A glycine, the one residue with no side chain, sits at the entrance to a strand in this site and leaves the target's backbone open to a visiting helix. The target is ATP synthase subunit delta from Mucispirillum, and the binder is a helical minibinder of 68 residues.

Target sequence: MSNNTIARRYAGAFFSYINQNHASSAAKIWEEFSALASLCSTSSDFANVIKNPTISNDEKLAIFSALKKSGRISDELYKFIAVLIEKKRLTLFADIEKSVQQFIMEAENKVEAEAVFAEAANDAVKKELVKRLEHLTGKTIVLKDKIDPSVIGGVKVKLGSRLYDATIKGQLDKLKASLI

Starting binder: PSELYRKLHNAMVKYLIGILERDMDKVEEALEEIKEILIEIAREYGLDVDSVDKLVDFMRKQAEEEIQ

The glycine is G154; like it, every residue numbered above 100 belongs to the target, and all others named here are the binder's. Binder helix 1 runs past G154, A166 and Y164 toward R132, while helix 3 rests against the target helix carrying Q171 and L175. All structures and effects on binding are a model's presumably reasonable guesses, not measurements. Each trial mutates the incumbent, the best design so far.

Trial 1 is R6H/M12Y, and as a result much predicted affinity is lost. R6 only grazes E119, whereas M12 nestles among G154, A166, T167 and I168. The variant cannot be placed reliably on the target. A rigid tyrosine may not fit where flexible methionine does, but the two mutations are not separated.

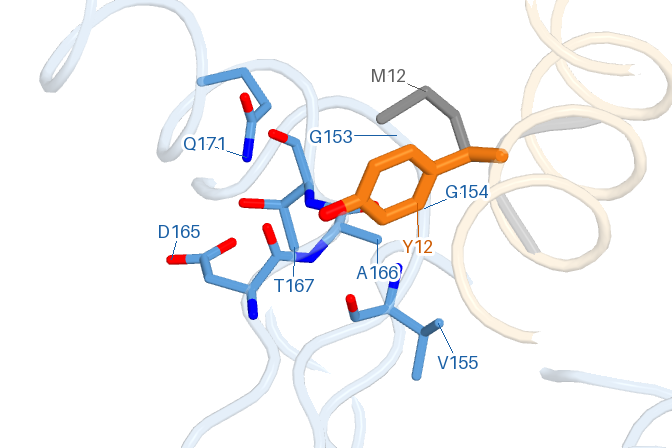
M12Y laid onto the earlier pose near G154, A166 and T167, with the old side chain gray, the new one orange and target residues blue. In every panel, a dashed line is a polar contact in that particular model; the description keeps to bonds found in a majority of the models.

Trial 2, H9Y, likely makes the binder looser than the incumbent. H9 touches F117 and hydrogen bonds to the backbone of G154. Tyrosine keeps both neighbors and reaches V125, but the hydrogen bond disappears, as do contacts made by Y15, L20 and E21. The larger ring may be nudging helix 1 out of place.

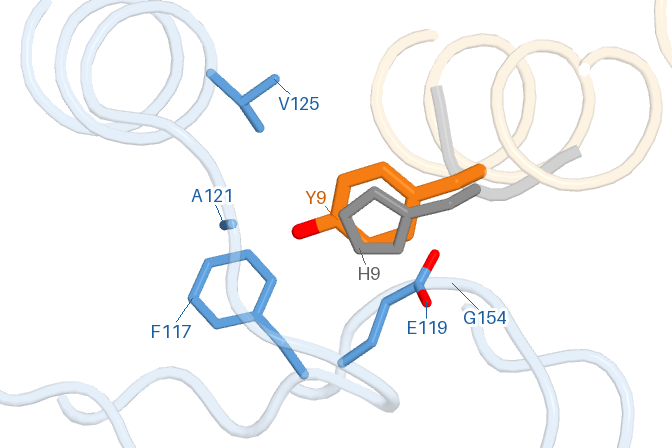
H9Y beside target residues F117, V125 and G154.

Trial 3 is H9Y/M59S, which according to the prediction binds far worse than the incumbent. No dependable pose emerges. Because H9Y alone costs less, shortening M59, which lies against Q171, probably adds damage of its own.

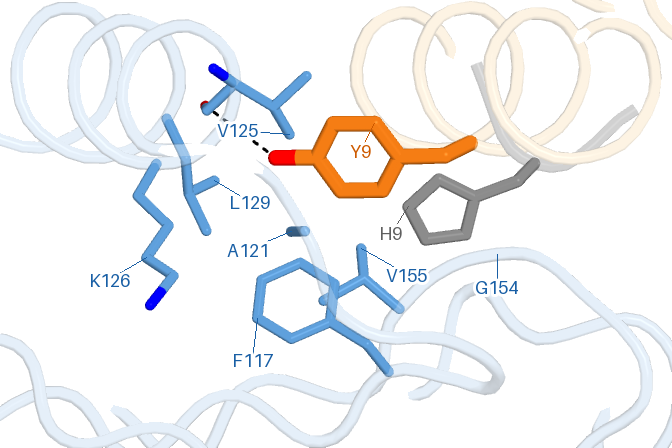
H9Y with target residues F117, V125, L129 and G154.

Trial 4 introduces L20P, and in silico the affinity declines. Leucine contacts L133 and Y164; proline meets L136 instead, and contacts rearrange along helix 1. Proline lacks the amide hydrogen that a helix uses for hydrogen bonding, so distortion may compound the loss of leucine's reach.

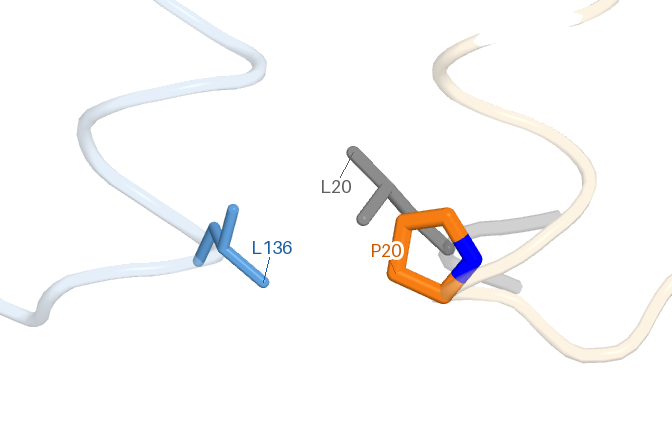
L20P near target residue L136, with the old binder laid onto the new pose.

If M12K/L55I is introduced, as in trial 5, binding is expected to weaken greatly. M12 ordinarily sits against I168, and L55 against Q171, L172 and L175; the variant has no trustworthy placement. Burying lysine's charge is a plausible cause, though the branched isoleucine could also contribute.

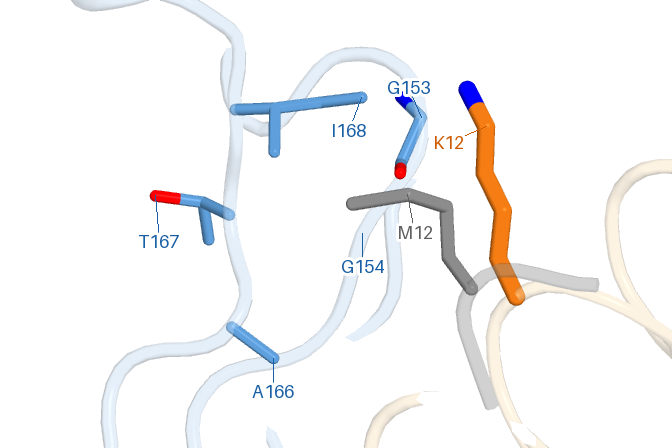
M12K among target residues G154, A166, T167 and I168.

After Y15W/L55F in trial 6, the predicted affinity is much higher. W15 keeps tyrosine's contact with A166 and extends to Q171. F55 keeps leucine's partners and adds I168. The larger aromatics appear to fill space around the same target helix from two binder helices, although neither can be credited alone. Both carry forward in the new incumbent.

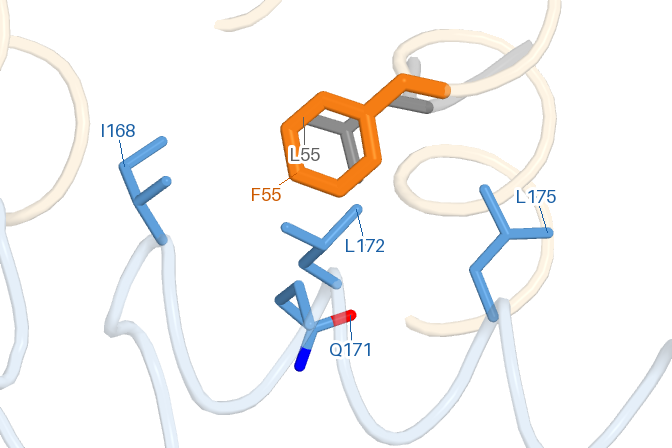
L55F against target residues I168, Q171, L172 and L175.

Trial 7 brings M59S/Q62L, with a large loss of computed affinity as the result. Serine only brushes Q171, where methionine lies snugly, and position 62 stays at the fringe of Q171 and K174 with either side chain. Together with trial 3, this suggests that methionine's length matters, without clearing Q62L.

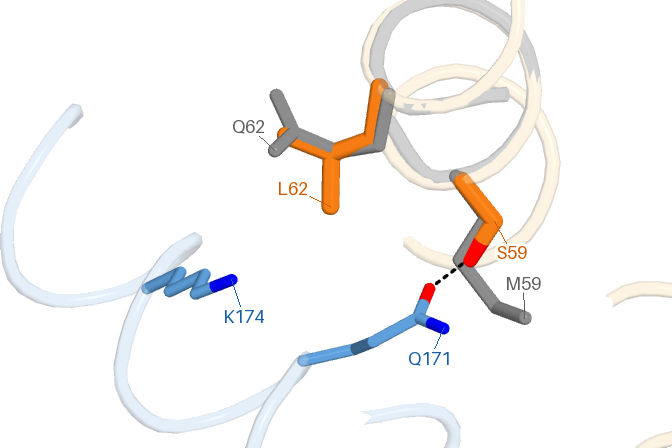
M59S/Q62L beside target residues Q171 and K174.

Trial 8, R6L/F55K, likely makes a far looser binder. In the incumbent, R6 leans on E119 and F55 covers I168, L172 and L175; the variant's contacts are too uncertain to read. Lysine seems ill suited to that greasy patch, and removing a positive charge beside E119 may also hurt.

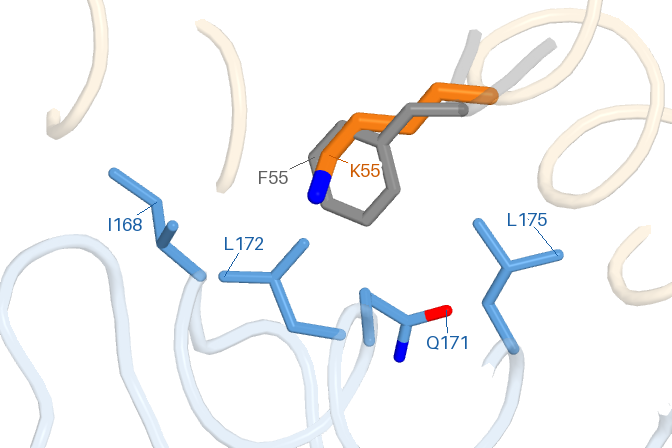
F55K facing target residues I168, Q171, L172 and L175.

Trial 9 is R6L/L16E, and the prediction has it binding far worse than the incumbent. L16 normally rests on Y164 and A166, where a carboxylate would probably shed water without finding a compensating charge. No reliable pose confirms this, and R6L again clouds the attribution.

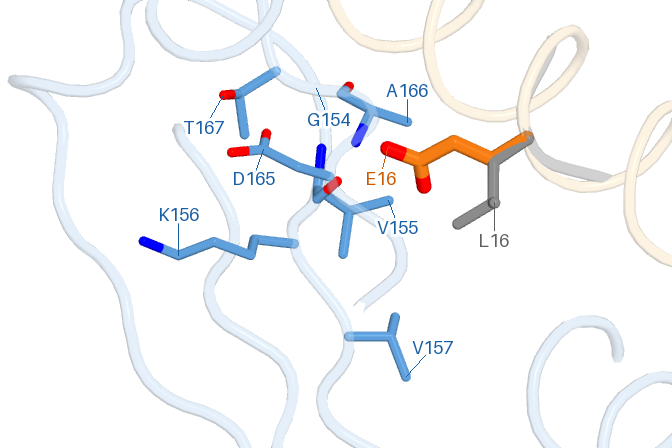
L16E laid onto the earlier pose near target residues V155, V157 and A166.

In trial 10, the in silico affinity of L16V/F55T declines steeply. Both mutations put shorter, beta-branched side chains at hydrophobic contacts, by Y164 and L172 respectively. The model finds no convincing arrangement, perhaps because these residues fill less space and are less comfortable in helices.

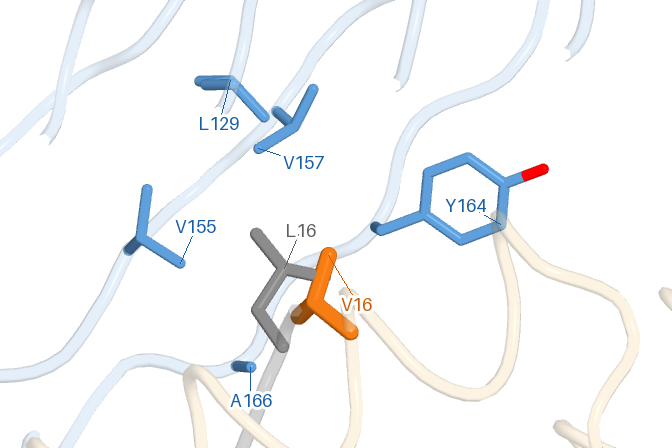
L16V with target residues L129, V155, Y164 and A166.

If F58G is introduced, as in trial 11, binding is predicted to weaken sharply. The phenyl ring lies across K174 and L175, whereas glycine holds no lasting contact. A new hydrogen bond from Q62 to Q171 apparently cannot replace that nonpolar cover, and glycine may also loosen helix 3.

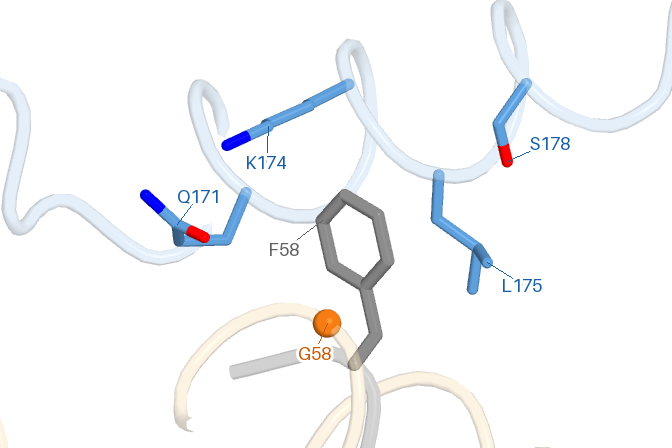
F58G opposite target residues K174, L175 and S178.

After E21S in trial 12, the modelled affinity is higher. Glutamate forms a salt bridge with R132, but also sits close to the negative E128. Serine hydrogen bonds to R132 without that repulsion, which may explain the gain: a salt bridge has to be judged along with its neighboring charges. E21S joins the incumbent.

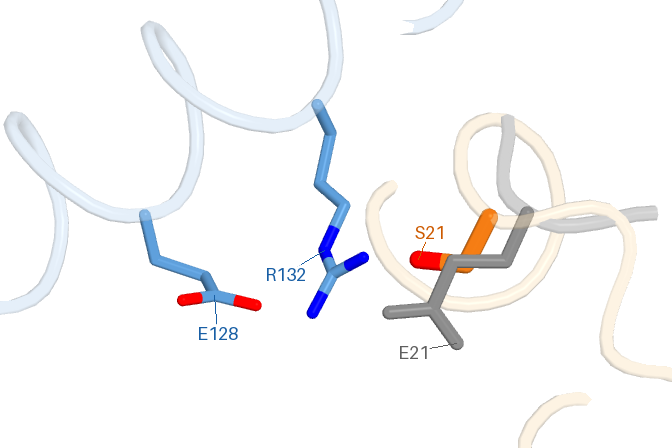
E21S beside target residues E128 and R132.

Trial 13 is M12T, and predicted affinity is neither gained nor lost. Threonine keeps G153, G154 and I168 while giving up A166 and T167, so methionine's full reach seems dispensable here. The incumbent retains M12.

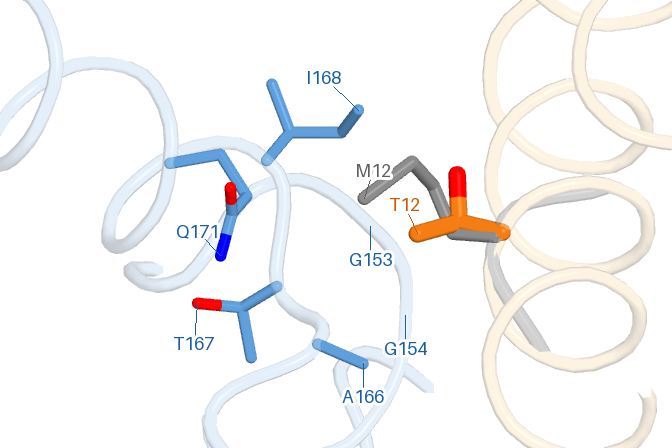
M12T among target residues G153, G154, A166 and I168.

Trial 14, L16W, likely leaves the binder much looser than the incumbent. Tryptophan keeps V155, Y164 and A166 and adds L129 and V157. Elsewhere, however, H9 parts from A118, M12 from A166 and L20 from Y164. The bulky ring may win its own contacts by propping its neighbors away from the target.

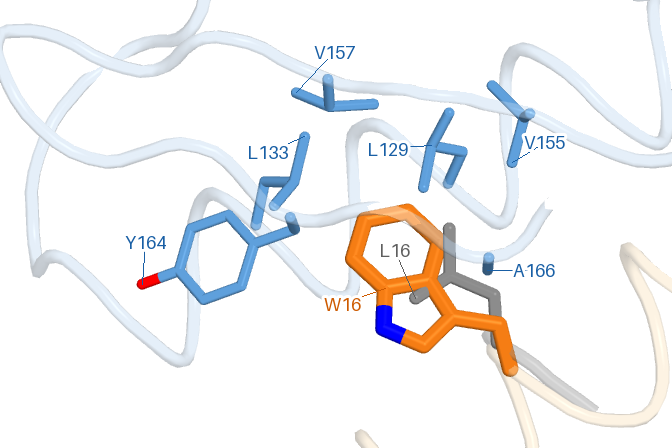
L16W surrounded by target residues L129, V155, V157, Y164 and A166.

Trial 15 is S21I, which according to the prediction binds worse than the incumbent. Isoleucine touches R132 but cannot make serine's side-chain hydrogen bond, and H9, V13 and L16 also lose contacts. This charged edge seems to prefer a small polar partner.

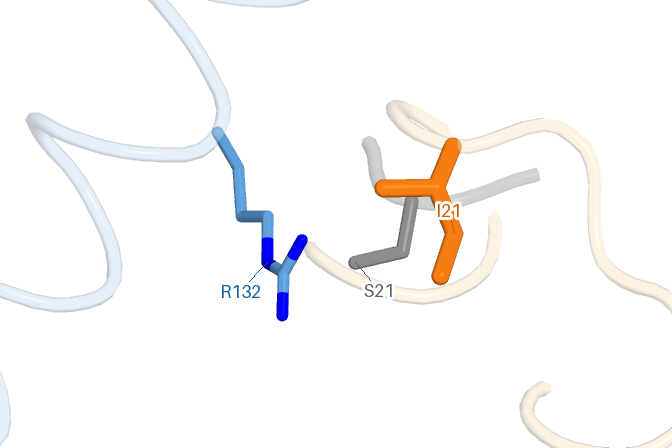
S21I next to target residue R132.

Trial 16 introduces H9T, and in silico the affinity improves over the incumbent. Threonine gives up F117 and A118 but preserves the E119 contact and the hydrogen bond to the G154 backbone. V13 now meets F117, L8 reaches G153, and N10 hydrogen bonds to the backbone of N122, though some contacts go, including F55 with L175. In contrast to tyrosine, a smaller residue that keeps the hydrogen bond may let helix 1 settle more favorably. H9T is kept.

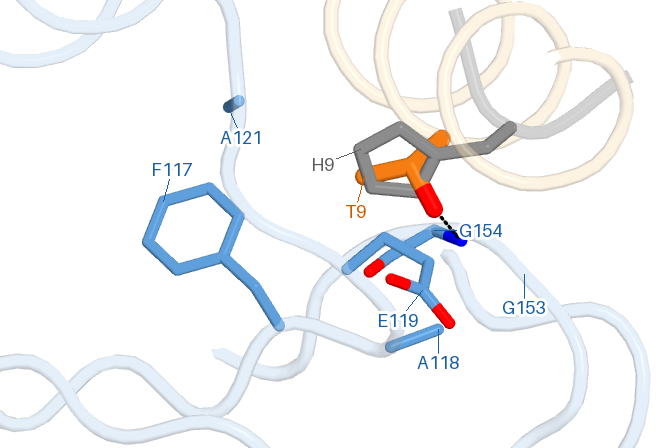
H9T with target residues F117, E119, G153 and G154.

The best design overall carries H9T/Y15W/E21S/L55F, has a confidently modelled interface, and is predicted to bind far better than the start.

Final binder: PSELYRKLTNAMVKWLIGILSRDMDKVEEALEEIKEILIEIAREYGLDVDSVDKFVDFMRKQAEEEIQ

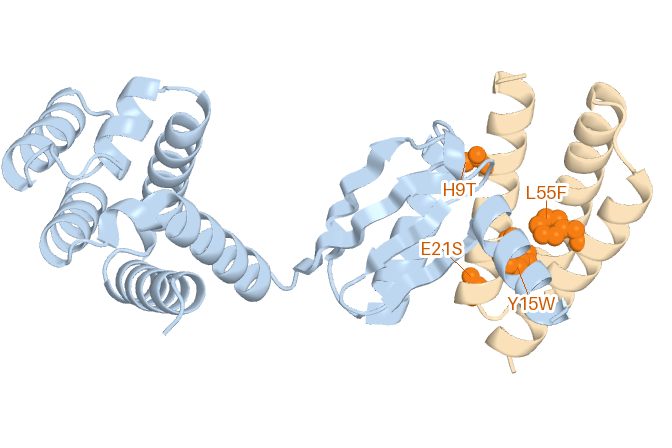
The whole final complex, with the target pale blue, the binder pale orange and side chains that differ from the start as orange spheres.

For this target, the predictions favor a hydrophobic face with small polar residues at its edges. On helix 1, position 9 does best as a compact side chain, with the hydrogen bond to the G154 backbone intact. Position 21 does best as neutral serine near E128 and R132, although its hydrogen bond is not evident in the final complex. Between them, methionine or threonine serves at 12, while V13, L16 and L20 cover the nonpolar surface from F117 to Y164. Around I168 to L175, the favored arrangement pairs W15 with F55, supported by the ring of F58 and probably the length of M59.

The predictions argue against tyrosine at 9, tryptophan at 16, proline at 20, isoleucine at 21 and glycine at 58. Less certainly, since these appear only in paired mutations, they also discourage charges at 12, 16 and 55 and shortened side chains at 16, 55 and 59.